The target is a protein from Sphingobium annotated as a cellulose synthase, and the sequence used here may be just one domain of it. The binding site combines hydrophobic side chains from helices and strands with loops that offer exposed backbone and a few charges.

Target sequence: MSEVMRRLMPDQSASGDPKGLALLVAMTAAEIWNTATPAQAHGFFLAVGRKLAAAEPMDDATDLTLLATRANKLWAALDWGHVIFCMEQEGIAIRHQGLPPALDGDVEGLWSEVISAVLEGAYDSWFRALGSGDTLVTRRVDFNGGALDLWHGR

The starting design is a 70-residue minibinder: MDVKDMTELEHVAALFDIPEEEAEKFLDENGKLDFEKLKKAGLVRGYLRYVAFEDAKENGDYDTAREIPQ

This is the structural model for those sequences.
């Protein structure tokens, strides 16, 4: 193969039809919710979030501004909006805005439960690695209109 | 040194892993951690360690928390 032919070969970046991928995710979520308790289903997507965090480590972000910059680079690449962190007296308020409002094929309306659990797992993993260890908790505070509020702290 | 024998300055310096002269700028006039100064600095690692320590202390895990600054 000539050098010209090698350069003309695209990178191996396969992308499926967005509708087909969205439907697969929606049906996967529906099957999980149909066969597990709500807590088990939530735990599954928490684990997906922890896996995402492991693929994008943040443990060298020494300040909250740098952490937000790096996290927002990831979210922009995924088209999952952006995050603002607010340091409070007993923890960090996490305001994640601009999430996709829906998932094609999600007739059960599970998208908000899926994406909020994934983000909860990702932020929990990042903050644990940054210094909170096993002591602090991450929890959902509110999810409305594509804006998710989480808490990491006491 | 036991955590209960540490000054607030020594404690903050240990949790944030910084010299005491740098930790001093995070204290108020009473020698207590000034949250507004800490928030302005944004040092996430020291902040999370501090919050985790306070949680462990309130839940009766004081002896475990005392072993942090070895």
């Amino acid at each position: 193969m000539s050098e010209v032919m090698r350069r003309l070969m695209p990178d191996q970046s396969a992308s499926g039809d967005p509708k087909g991928l969205a439907l697969l995710v929606a049906m996967t979520a529906a099957e999980i919710w149909n066969t597990a308790t709500p807590a088990q289903a939530h735990g599954f997507f928490l684990a997906v979030g922890r896996k995402l965090a492991a693929a994008e480590p943040m443990d060298d972000a020494t300040d909250l501004t740098l952490l937000a910059t790096r996290a927002n680079k990831l979210w922009a690449a995924l088209d999952w909006g952006h995050v603002i962190f607010c340091m409070e007296q007993e923890g960090i308020a996490i305001r994640h805005q601009g999430l996709p409002p829906a998932l094609d094929g999600d007739v059960e309306g599970l998208w908000s439960e899926v994406i909020s659990a994934v983000l909860e797992g990702a932020y929990d993993s990042w903050f644990r690695a940054l210094g909170s260890g096993d002591t602090l908790v991450t929890r959902r505070v509110d999810f409305n209109g594509g804006a998710l509020d989480l808490w990491h702290g006491r | 040194m036991d955590v209960k024998d540490m000054t607030e300055l020594e404690h903050v310096a240990a949790l944030f892993d910084i010299p005491e002269e740098e930790a001093e700028k995070f204290l108020d006039e009473n020698g207590k951690l000034d949250f507004e100064k800490l928030k302005k600095a944004g040092l996430v690692r020291g902040y999370l360690r501090y919050v985790a320590f306070e949680d462990a202390k309130e839940n009766g895990d004081y002896d475990t928390a005392r072993e942090i600054p070895q």

On the target, the site runs from T62–L64 across M87–I92 to F127–L136 and R154. The binder meets it with its third and fourth helices and the loop between them. Every structure and binding outcome here is computed, not measured. Each variant mutates the best binder so far, called the parent, and is compared with it.

The first variant combines F35L, R49H and V51E. In the parent, F35 rests on the target's M87, E88 and Q89, R49 grazes its G131, and V51 sits against its E90, L136 and R154. Predicted binding is weaker. L35 finds no steady contact, while H49 settles on G131. E51 forms a salt bridge with R154, but the binder's D55 loses its own, so the new charge may merely replace an existing pairing.

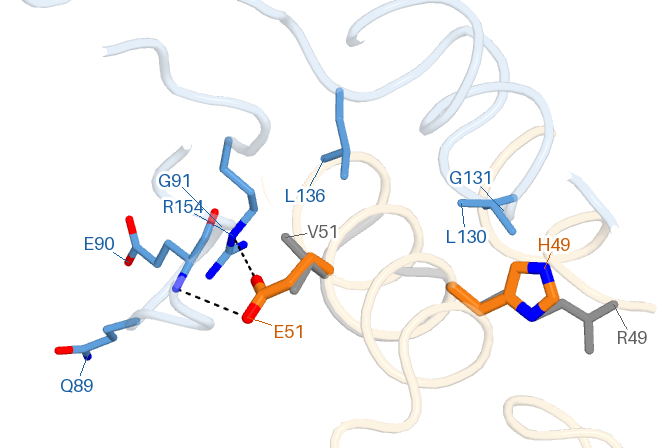
V51E and R49H with target E90, G131, L136 and R154, showing old side chains in gray, new ones in orange and target residues in blue. Dashes in these pictures mark polar contacts in a single prediction; the text follows the consensus of the predictions, so the two can differ.

G42Q changes a loop glycine whose backbone hydrogen-bonds to that of the target's L64. Predicted binding is about the same, and the parent stays. Glutamine keeps the bond and adds packing on L64. A backbone bond needs no particular side chain, which may explain the tolerance.

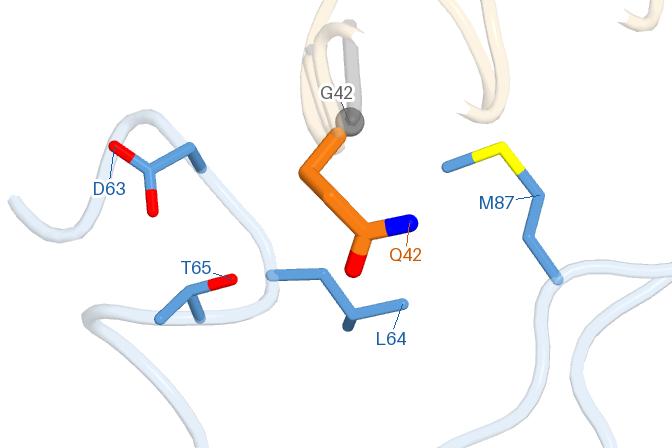
G42Q beside target D63, L64 and T65.

Next come F35T, Y47Q and E54H together. F35 covers the target's M87–Q89, and E54 only brushes its R154. Y47 lies on the target's M87, G91 and I92 and hydrogen-bonds to the backbone of E88 and G91. The result is much weaker predicted binding, with no reliable placement of the binder. Removing two aromatic rings from one patch could be costly, but this variant cannot separate the three mutations.

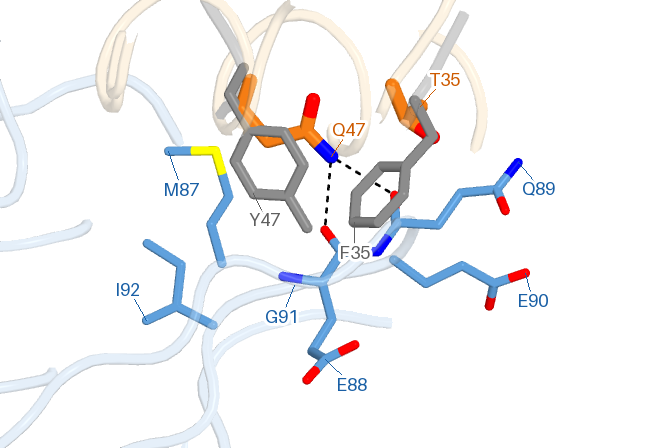
Y47Q and F35T along target M87–I92.

Y47K alone replaces that tyrosine, with its packing and two backbone partners, by lysine. Predicted binding is far weaker, and the complex has no dependable pose. A flexible chain ending in a positive charge may fit poorly into this nook of backbone and hydrophobic groups.

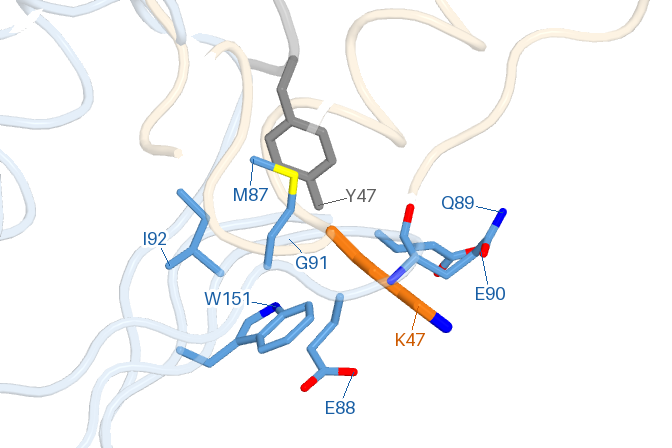
Y47K overlaid on the parent's pose, near target M87, E88, G91 and I92.

Another variant makes V44Y, L48R and D55N. V44 touches the target's D63 and L64, and L48 nestles among its I92, F127 and L130–S132. D55 lies against the target's T135 and L136 and pairs with R154. Binding is predicted to be much weaker, with the docking left uncertain. Added bulk, a charge in a greasy pocket and a lost salt bridge are all plausible causes.

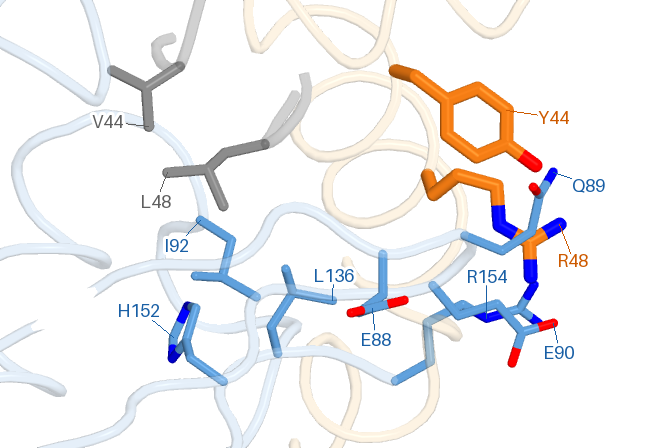
L48R and V44Y overlaid on the parent's pose, with target I92, L136, H152 and R154.

R49L swaps an arginine that only just reaches the target's G131. Predicted binding comes out weaker. Leucine actually packs against G131, so the contacts do not explain the decline.

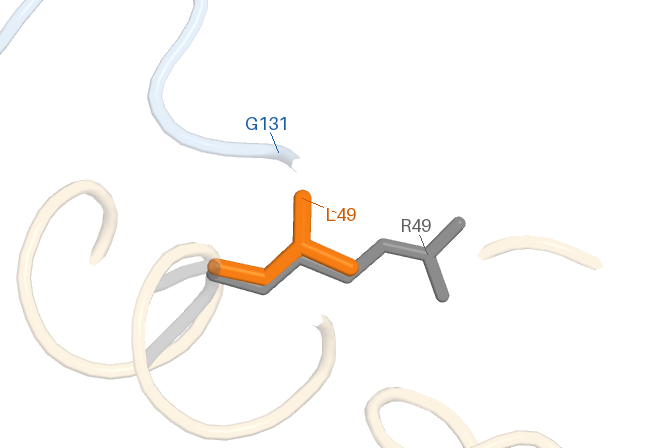
R49L next to target G131.

R45Y, L48N and V51A all fall in the fourth helix. R45 leans on the target's L130 and hydrogen-bonds to its backbone, L48 fills the pocket by the target's I92 and F127, and V51 covers its L136. Predicted binding is far weaker, and no convincing complex emerges. The combination probably strips away too much hydrophobic packing, though the lost arginine could matter too.

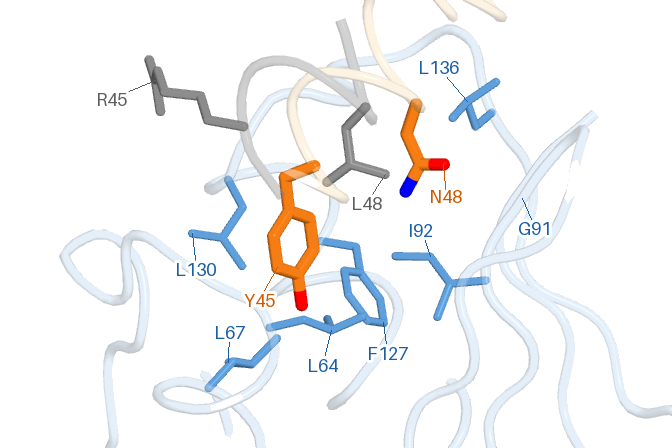
R45Y and L48N overlaid on the parent's pose, among target L64, I92, F127 and L130.

K39Y puts a ring in place of a lysine lying against the target's M87. This gives weaker predicted binding. Tyrosine still touches M87, but the binder's F35 no longer does, suggesting that the two rings compete for one methionine.

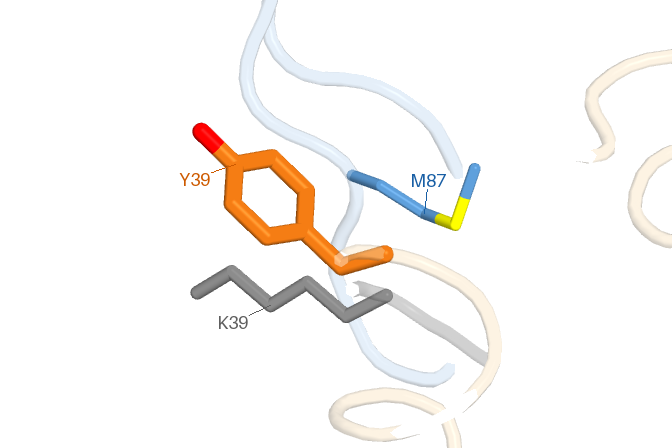
K39Y beside target M87.

A52R lengthens an alanine that faces the target's T135 and L136. Predicted binding is essentially unchanged, so the mutation is not kept. Arginine reaches the target's S132, G133 and L136, while the binder's D55 loses contact with T135. The flexible side chain seems to find room along the loop without a net benefit.

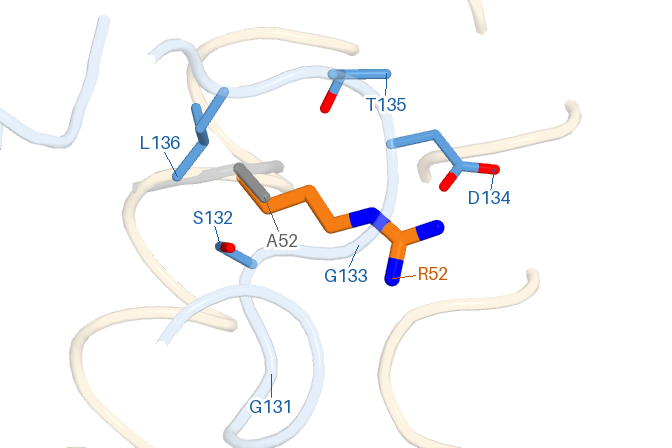
A52R along target G131–L136.

L48Q makes the leucine among the target's I92, F127 and L130–S132 polar. The prediction is weaker binding. Glutamine hydrogen-bonds to the target's H152 and the backbone of F127 and G131, and packs on L136 and H152, but leucine's original packing is gone. Those bonds apparently do not repay the cost of burying an amide and giving up a hydrophobic fit.

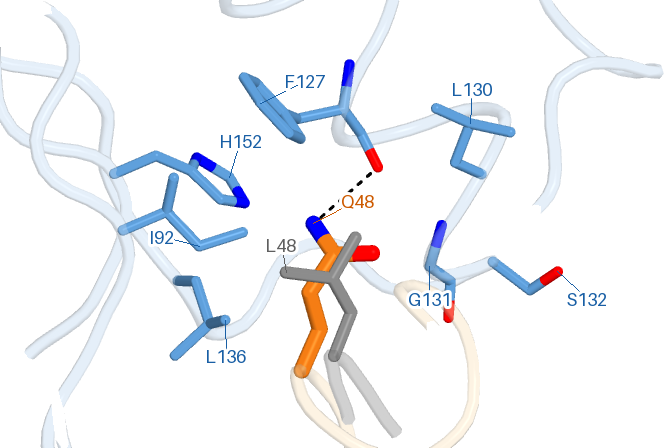
L48Q among target I92, F127, G131 and H152.

Y47Q now appears on its own, replacing the ring that packs on the target's M87, G91 and I92 and bonds to the nearby backbone. Predicted binding is stronger, and this becomes the parent. Glutamine keeps the M87 contact and the hydrogen bonds to E88 and G91, and the binder's K39 gains one to the M87 backbone. A neutral hydrogen-bonding group seems to matter more here than a large ring. The earlier triple's decline therefore probably involved F35T or E54H.

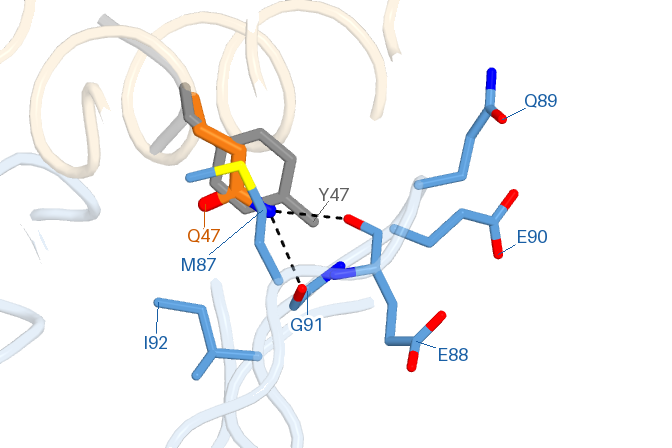
Y47Q with target M87, E88, G91 and I92.

The following variant adds L38V, K39Q and Q47H. L38 is at the fringe of the target's M87, K39 packs on it and bonds to its backbone, and Q47 bonds to the backbone of the target's E88 and G91. The trio has stronger predicted binding, and all three mutations carry forward. V38 remains peripheral, and Q39 preserves lysine's contacts. H47 keeps M87 and the E88 bond, gives up the G91 bond and gains packing on Q89. Compact neutral groups may suit this edge, but no single mutation can take the credit.

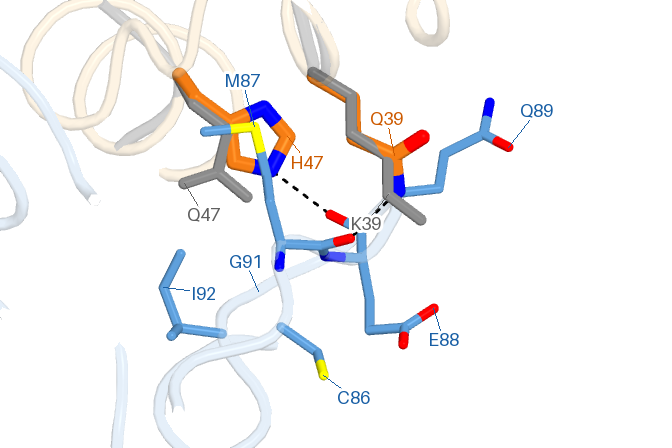
Q47H and K39Q around target M87, E88 and Q89.

P69A changes a proline in the binder's last helix that has no steady contact with the target. Binding is predicted to be stronger, making this the new parent. Alanine makes no steady contact either, and the binder's V44 loses one with the target's F127, so the interface offers no explanation. Alanine's greater taste for helices might help the binder's own fold.

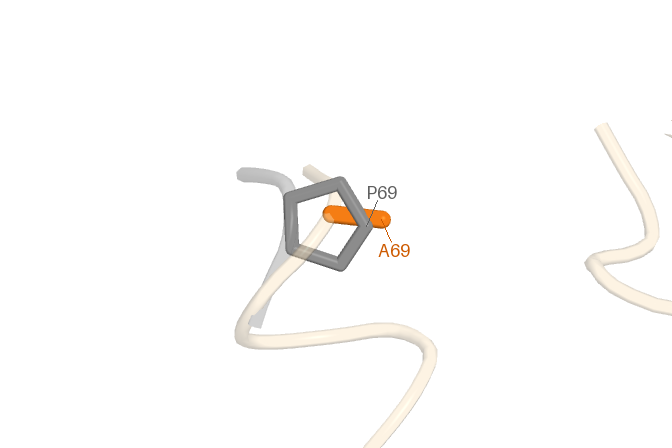
P69A, with no target residue close enough to be drawn.

V44R replaces a valine that now packs on the target's T62, D63 and L64 and shares a backbone hydrogen bond with T62. Predicted binding is much weaker, and the binder has no trustworthy position. Despite the acidic D63 nearby, the space probably suits a small hydrophobic group better than a long charged one.

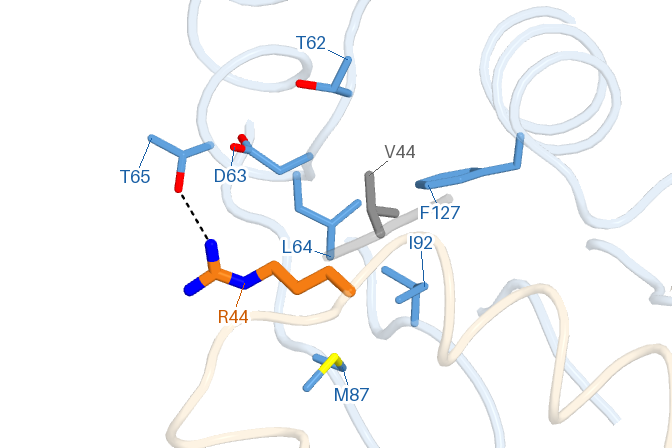
V44R near target T62, D63, L64 and F127.

A52I enlarges the alanine now tucked against the target's S132, T135 and L136. The outcome is far weaker predicted binding. Isoleucine touches the same three residues, but the binder's L48 trades the target's F127 and G131 for L130, and its R49 loses G131. Unlike the arginine tolerated on an earlier parent, isoleucine branches right beside the backbone and may nudge the helix out of place.

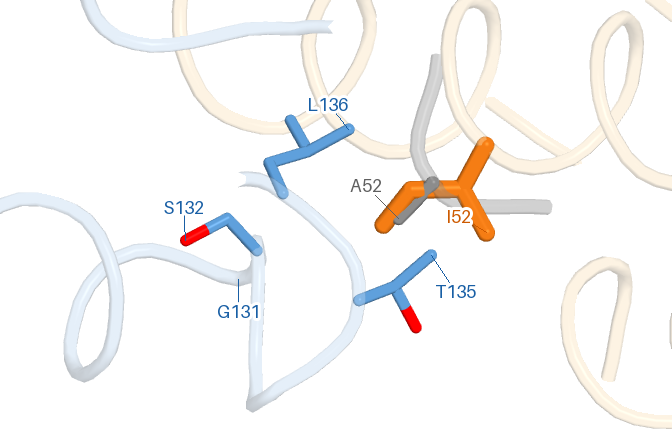
A52I against target S132, T135 and L136.

F35Q, L48R and A52L together alter the ring on the target's M87–Q89, the leucine by its I92 and F127, and the alanine by its T135. Predicted binding is much weaker, without a credible pose. Losing two hydrophobic anchors is a likely reason, although the individual effects remain unknown.

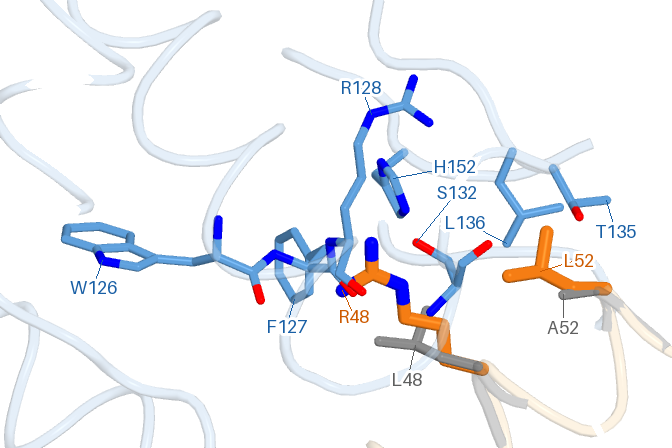
L48R and A52L overlaid on the parent's pose, with target F127, S132, T135 and L136.

The best design overall carries L38V, K39Q, Y47H and P69A. Its predicted binding is much stronger than that of the start, and its interface is modelled with confidence.

Final sequence: MDVKDMTELEHVAALFDIPEEEAEKFLDENGKLDFEKVQKAGLVRGHLRYVAFEDAKENGDYDTAREIAQ

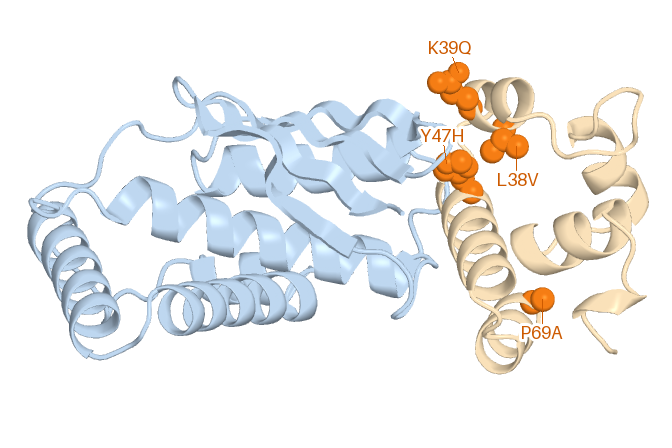
The final complex, with the target in pale blue, the binder in pale orange and side chains that differ from the start as orange spheres.

For this target, the predictions favor a hydrophobic center bordered by hydrogen bonds to exposed backbone. That means leucine at binder position 48 against the target's I92 and F127, a small hydrophobic residue at 44, and alanine at 52. Along the target's M87–Q89, they favor a neutral hydrogen-bonding residue such as glutamine or histidine at binder position 47, and lysine or glutamine at 39. The best design also keeps F35, R45 and V51, though these were only changed in combinations, along with R49 by the target's G131 and the acidic D55 and E58 paired with its R154.

The predictions discourage polar residues at 48, arginine at 44, lysine at 47, tyrosine at 39, leucine at 49 and branching close to the backbone at 52. They also suggest judging a new contact by what its neighbors lose, and looking beyond the interface, where alanine is favored over proline at binder position 69.